# Mutating a nanobody against a TetR-family regulator

The starting design is a nanobody modelled against a mostly helical surface of its target, a Latilactobacillus transcriptional regulator with a Firmicutes-type TetR C-terminal domain. Every structure and binding effect here comes from computation, not measurement.

Target sequence: MTRRQATKRYMAMILIELLMDQKATKLTVATFLKTANLSRTTFYNHFPTGMCGLFRWTLEQQIIQKVDESIVSGDWESGCHEVVQFITRYRMFCLNLYHLADYPERRRFFEQVMKQIIHKALRHYKAQYTPQQLNHLEDFYGGAIIRQLDCWFENNLQTEPEVIDERLCFNLKQLEQIVKSD

Starting nanobody: EVQLVESGGGLVQPGGSLRLSCAASGFDLEFKLMSWVRQAPGKGLEWIGTINSLDFTVYNPSLKSLVTISRDNSKNTLYLQMNSLRAEDTATYYCAADKLKSFSPFGLNFGYWGQGTTVTVSS

This is the structural model for those sequences.
Amino acid sequence: MTRRQATKRYMAMILIELLMDQKATKLTVATFLKTANLSRTTFYNHFPTGMCGLFRWTLEQQIIQKVDESIVSGDWESGCHEVVQFITRYRMFCLNLYHLADYPERRRFFEQVMKQIIHKALRHYKAQYTPQQLNHLEDFYGGAIIRQLDCWFENNLQTEPEVIDERLCFNLKQLEQIVKSD
Amino acid sequence: EVQLVESGGGLVQPGGSLRLSCAASGFDLEFKLMSWVRQAPGKGLEWIGTINSLDFTVYNPSLKSLVTISRDNSKNTLYLQMNSLRAEDTATYYCAADKLKSFSPFGLNFGYWGQGTTVTVSS
Repeated sequence: MTRRQATKRYMAMILIELLMDQKATKLTVATFLKTANLSRTTFYNHFPTGMCGLFRWTLEQQIIQKVDESIVSGDWESGCHEVVQFITRYRMFCLNLYHLADYPERRRFFEQVMKQIIHKALRHYKAQYTPQQLNHLEDFYGGAIIRQLDCWFENNLQTEPEVIDERLCFNLKQLEQIVKSD
Repeated sequence: EVQLVESGGGLVQPGGSLRLSCAASGFDLEFKLMSWVRQAPGKGLEWIGTINSLDFTVYNPSLKSLVTISRDNSKNTLYLQMNSLRAEDTATYYCAADKLKSFSPFGLNFGYWGQGTTVTVSS
């Protein structure tokens, strides 16, 4: 681990904790630096695009990795269940991330999470489809799951997790039956 | 209310291993930055490492290969595994919890501390 990567990892660690403990309505560079006890020069040397760059790096390097590690099986039902469990366990963090991130970063988060679930589920059927067809299936079904999660977040996760879990798993079981048929 | 109680210290031979425990009460340690810090006799505080709410760790580079921080959230307990111990690892070991807004591994500013557990590495 380089010194530059260690500093980025420290900043991401602080960001995650700021989002974990309490409802966040605003997070500025100044507020972040005070908590992290770092200079503006150090921050912008690592993240020239400011908080947007820090959010993106943290999402790609730590959050998605944690979600991916939480998905222990390759089947559709288990993957969706594990995502719903992650959101439920880290409710405040996920809500803060959703509301503070701009639309492209929110979409990137959901797309990367759902891509992993759908990609793993389609792995057993790679010989039946071209790479282009697999990409289209991932986009279509990933998009449907993303919309369901987006609705849940828009309602501040008030819908019971069990209802979301049942809805997602039911629909993905139907997809699994279609792809298994041949 | 909030308490951190370290245990597992004692006398250990050079080259040995030891696992320290830190039992937390009054809060859920899963949702806090948790750190291990040590103080050798006659020296200042030395940060060992920190674990965040998603189990990502950052270690003091000089100690990285010798220590591992983990936790068991069902027991509300933080652990420090130390291997290949040497005489210079003799110290009092503290766990610490971040009080939001004042954490820094580059400057030790934790809201809550344990009383410490003493590790002595000697023949």

The binder's CDR2 sits at the centre, with Leu54 nestled among target Ile16, Met20, Phe86, Tyr90 and Phe93, and Ser53 hydrogen-bonded to target Glu17. Binder Leu33, Thr50, Asn52 and Val58 surround target Met13, while CDR3 rests against target Tyr10 and Ile14. Each step mutates the working design, meaning the best one so far.

1. Problem: Would the F56W, F103W variant bind less well than the starting design? Solution: Yes, far less well, by prediction. Binder Phe56 lies against target Gln62, Gln65 and Lys66, and Phe103 against target Tyr10 and Ile14. With tryptophans at both, the nanobody cannot be placed reliably, perhaps because one or both larger rings do not fit. The phenylalanines stay.

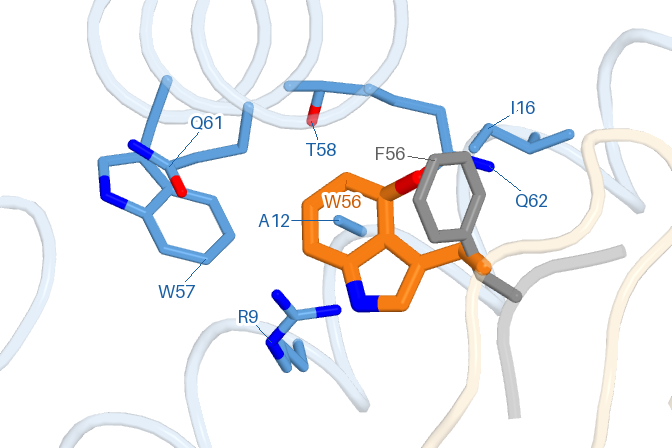
F56W near target Arg9, Ile16 and Gln62, with the old side chain gray, the new one orange and target residues blue. Each close-up shows one of several predicted models, with close polar atoms joined by dashes; the discussion ignores those that don't recur across predictions.

2. Problem: How does K32Y with L100G look for binding? Solution: Poor; predicted binding deteriorates. Lys32 in CDR1 forms a salt bridge to target Asp21, and Leu100 in CDR3 grazes target Glu17 and Asp21. Tyrosine lacks the charge and glycine may loosen the loop, but the variant's position is too uncertain to show what matters. Neither is kept.

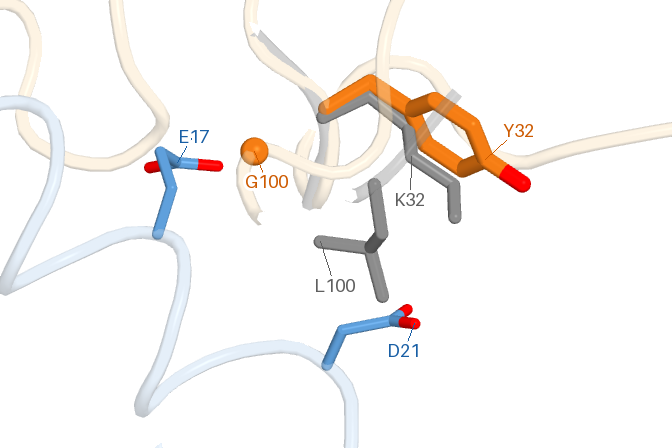
L100G and K32Y, laid onto the earlier pose, beside target Glu17 and Asp21.

3. Problem: Does K32Y with L33A help or hurt? Solution: It hurts modelled binding badly. Binder Leu33 covers target Met13 and Glu17, and its backbone hydrogen-bonds to the latter. Trimming it while removing the neighbouring salt bridge may leave CDR1 too little grip. No dependable pose emerges, and the pair is dropped.

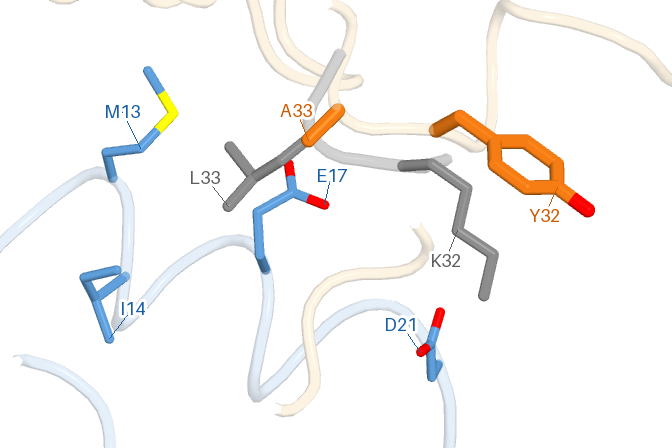
L33A and K32Y with target Met13, Ile14, Glu17 and Asp21.

4. Problem: True or false: L33A with S53R makes the nanobody a weaker binder. Solution: False; its predicted binding barely shifts. Where Ser53 hydrogen-bonds to target Glu17, Arg53 forms salt bridges to both Glu17 and Asp21, still touches Met20 and adds a backbone hydrogen bond with Tyr90. Meanwhile binder Ala33 makes no lasting contact, Glu30 lets go of target Tyr90, and Phe31 leaves target Met20 and Tyr90. Gains and losses plausibly cancel, and the working design is unchanged.

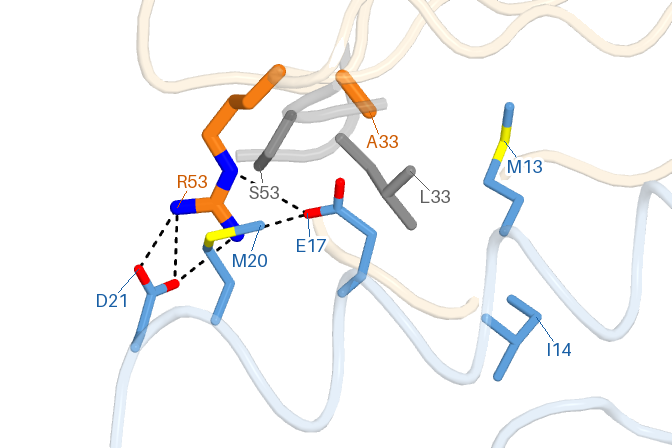
S53R and L33A with target Met13, Glu17, Met20 and Asp21.

5. Problem: Would the V58Y, L100K variant bind less well than the working design? Solution: Yes, it is expected to bind much less well. Binder Val58 fits against target Arg9 and Met13, where tyrosine may be too bulky. Lys100 might seem to suit the nearby target Glu17 and Asp21, but there is no trustworthy pose to show such pairing. Both are discarded.

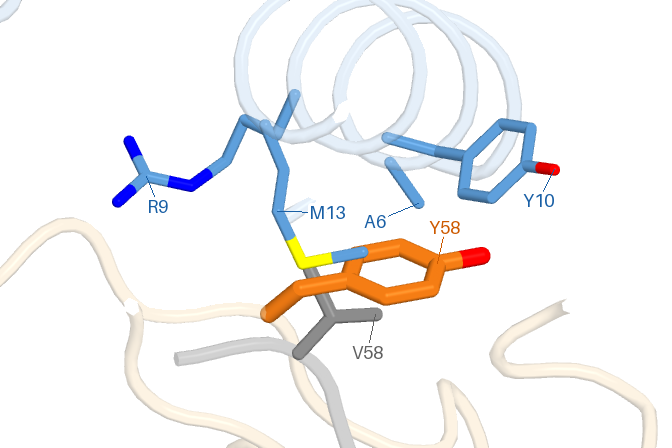
V58Y among target Ala6, Arg9, Tyr10 and Met13.

6. Problem: How does N52H with F106W look for binding? Solution: Very poor; computed binding falls sharply. Binder Asn52 sits against target Met13 and Glu17, and Phe106 against target Tyr10. Both replacements are larger and could crowd this helix, though the variant has no clear placement to confirm it. Neither carries forward.

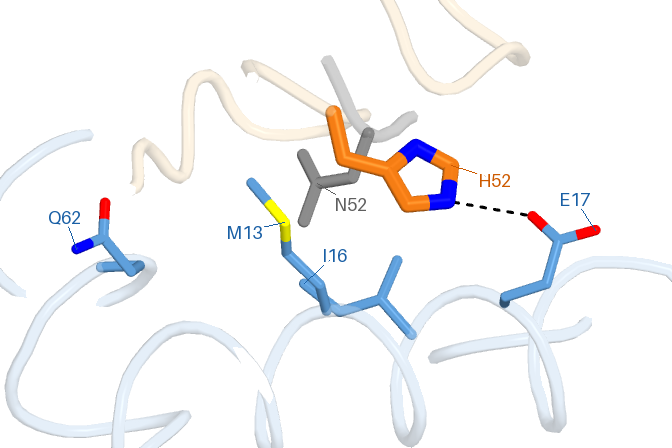
N52H near target Met13, Ile16, Glu17 and Gln62.

7. Problem: Does N52V with L54W help or hurt? Solution: It hurts greatly in the prediction. Valine removes a polar group beside target Glu17, and tryptophan may overfill the hydrophobic pocket that holds binder Leu54. Either could explain why no convincing complex appears. The working design stands.

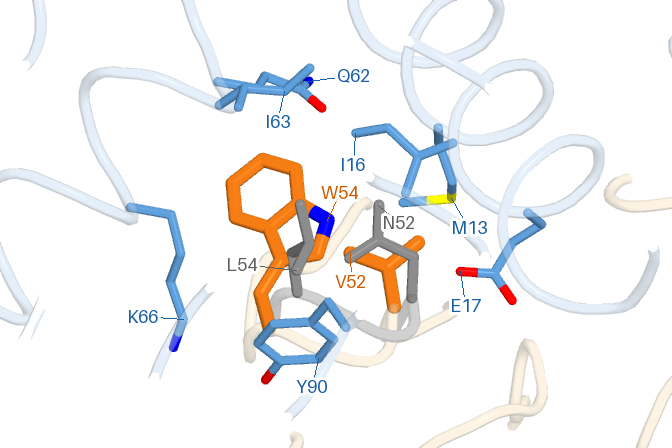
L54W and N52V, laid onto the earlier pose, with target Met13, Ile16, Glu17 and Tyr90.

8. Problem: True or false: L33R with P105L weakens binding. Solution: True, it is predicted to become far weaker. Arginine brings a long, charged chain to where binder Leu33 covers target Met13. Replacing Pro105, which touches target Tyr10, may also reshape CDR3. The pose is left unresolved, and both mutations are set aside.

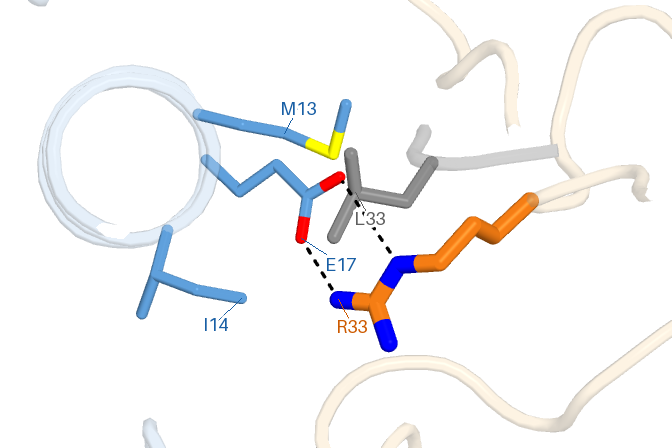
L33R beside target Met13, Ile14 and Glu17.

9. Problem: Would the S53R, K101P variant bind less well than the working design? Solution: No, it is predicted to bind better. Arg53 again trades serine's hydrogen bonds for salt bridges to target Glu17 and Asp21. Binder Lys101 only brushes target Gln22 and Thr35, and Pro101 has no steady partner. The nanobody shifts, bringing Phe56 onto target Ala12 and Met13 and framework Pro61 onto target Arg3, while Glu30 and Phe31 lose the same contacts as in step 4. Arginine seems well matched to the acidic pair, but its share cannot be separated from proline's. Both enter the working design.

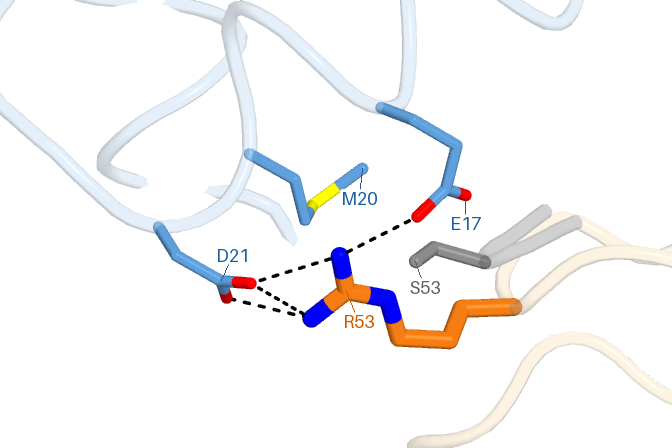
S53R with target Glu17, Met20 and Asp21.

10. Problem: How does R53V with L54Q look for binding? Solution: Very poor; modelled binding deteriorates steeply. Valine cannot bridge to target Glu17 and Asp21, and glutamine puts a polar amide where leucine meets a largely oily pocket. These are likely costs, although the variant cannot be positioned with confidence. Arg53 and Leu54 remain.

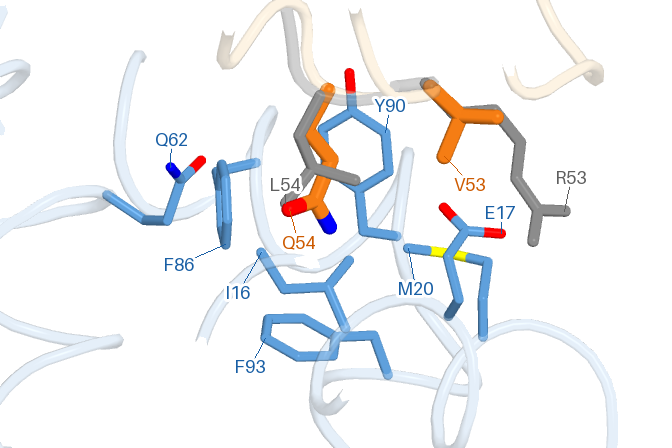
L54Q and R53V, laid onto the earlier pose, with target Glu17, Met20, Phe86 and Tyr90.

11. Problem: Does L54M with P105G help or hurt? Solution: It helps predicted binding. Met54 touches the same target residues as leucine: Ile16, Met20, Gln62, Phe86, Tyr90 and Phe93. Binder position 105 is by now out of steady contact with either side chain, while Pro101 gains a backbone hydrogen bond with target Tyr10. Flexible methionine may fit more comfortably, or glycine may let CDR3 settle; the contacts do not decide. Both are kept.

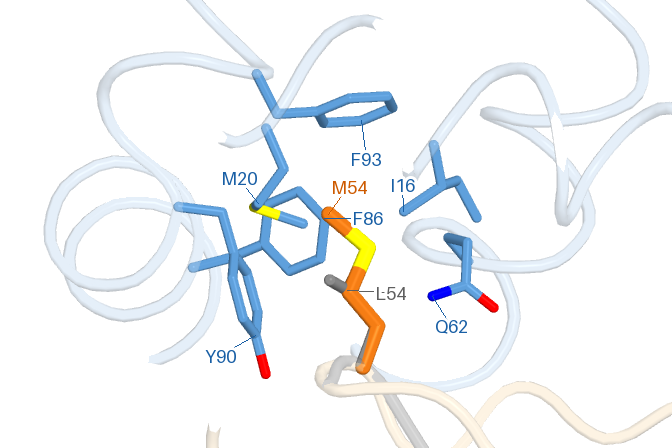
L54M among target Ile16, Met20, Phe86, Tyr90 and Phe93.

12. Problem: True or false: M54E with S102K makes the nanobody a weaker binder. Solution: True, computed binding becomes much weaker. No reliable pose is found. Binder Ser102 has no regular contact to lose, so suspicion falls on burying glutamate's charge in the hydrophobic pocket, though lysine may contribute. Neither is adopted.

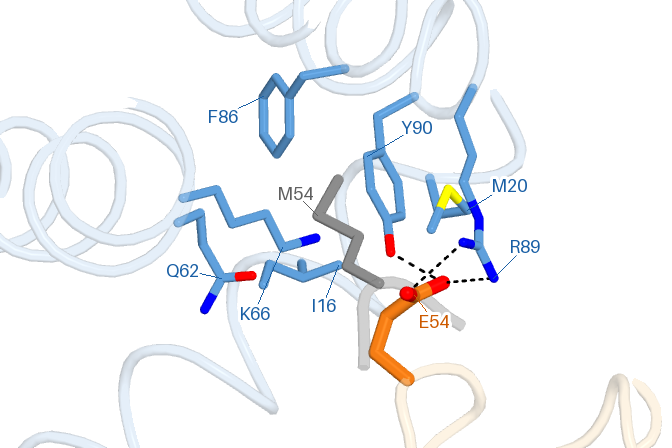
M54E near target Ile16, Met20, Phe86 and Tyr90.

13. Problem: Would the N52R, Y59I variant bind less well than the working design? Solution: Yes, far less well in the model. Binder Tyr59 only skims target Met1 and Ala6, whereas Asn52 lies against target Met13, where arginine may lack room. With the variant's placement uncertain, that remains a guess. The pair is dropped.

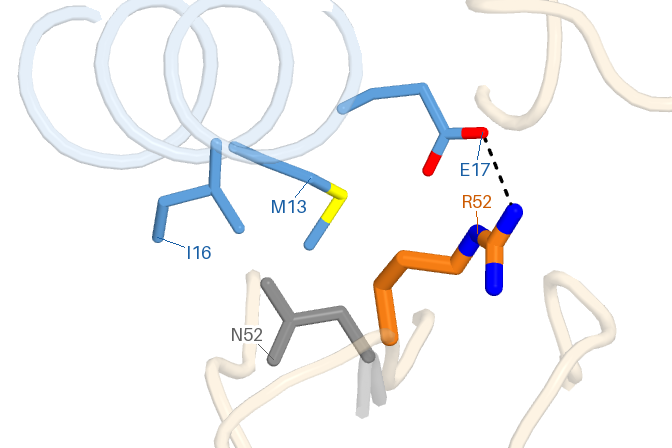
N52R beside target Met13, Ile16 and Glu17.

14. Problem: How does K32F with G107H look for binding? Solution: Promising: predicted binding improves. Binder Lys32 has already lost its salt bridge, and Phe32 finds no steady partner either. Unlike glycine, His107 reaches target Asn37, leaning on it and hydrogen-bonding to it. Binder Leu100 gains packing with target Leu18 and Thr35, and Asn52 a hydrogen bond to target Glu17, though Pro101 loses its bond to target Tyr10. Histidine may anchor CDR3, but it is not tested alone. Both join the working design.

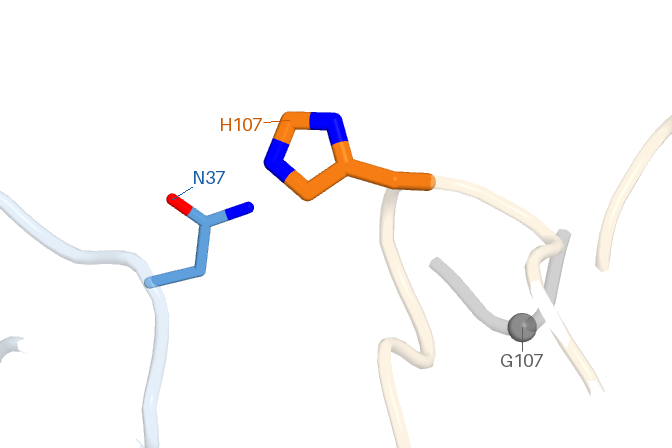
G107H beside target Asn37, with the old binder laid onto the new pose.

15. Problem: Does L33V with Y59F help or hurt? Solution: Neither; expected binding is about the same. The shorter Val33 keeps target Glu17 but loses Met13, while Phe59 turns a glancing touch on target Met1 into packing. Binder Phe56 gains target Gln61, and Pro101 gains target Met13 and Ile14. In exchange, Leu100 leaves target Ile14 and Leu18, and binder Phe103 also leaves Ile14. The trade appears even, so the working design stays.

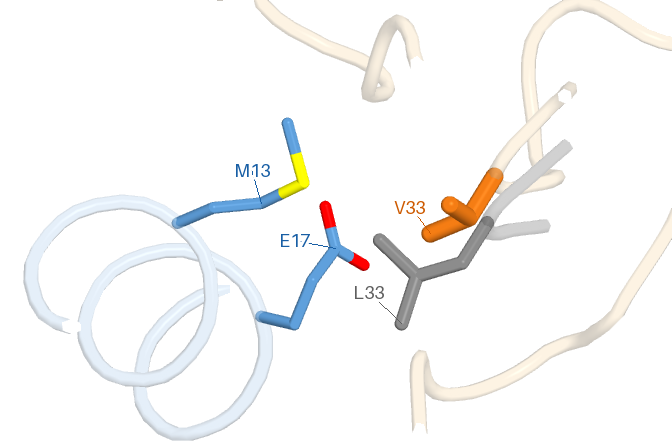
L33V with target Met13 and Glu17.

The best design comes from step 14. It carries K32F, S53R, L54M, K101P, P105G and G107H, has a confidently modelled interface and is predicted to bind far better than the start.

Final nanobody: EVQLVESGGGLVQPGGSLRLSCAASGFDLEFFLMSWVRQAPGKGLEWIGTINRMDFTVYNPSLKSLVTISRDNSKNTLYLQMNSLRAEDTATYYCAADKLPSFSGFHLNFGYWGQGTTVTVSS

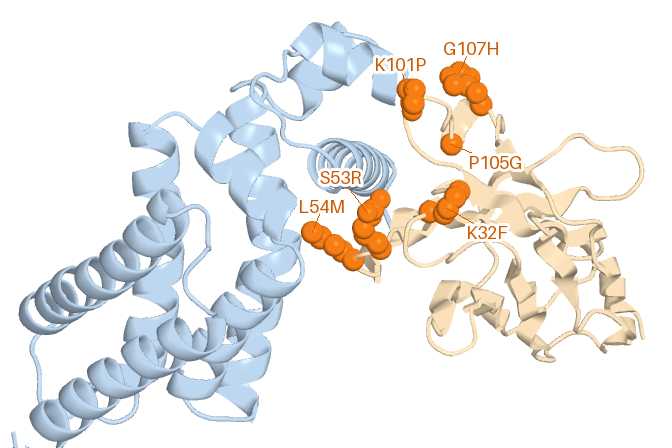
The whole final complex, with the target pale blue, the binder pale orange and side chains that differ from the start as orange spheres.

The predictions favor an interface centred on CDR2: a flexible hydrophobic side chain at binder position 54 for the pocket around target Ile16, Met20, Tyr90 and Phe93, and arginine at 53 for target Glu17 and Asp21. Modestly sized residues at 33, 50, 52 and 58, together with Phe56, enclose target Met13. In CDR3, Phe103 and Phe106 cover target Tyr10, Leu100 meets target Ile14 and Leu18, and His107 offers target Asn37 a polar ring.

Because mutations come in pairs, the cautions are inferences. The predictions argue against polar, charged or very bulky residues at binder position 54, larger side chains at 33, 52 and 58, and tryptophan in place of the contacting phenylalanines.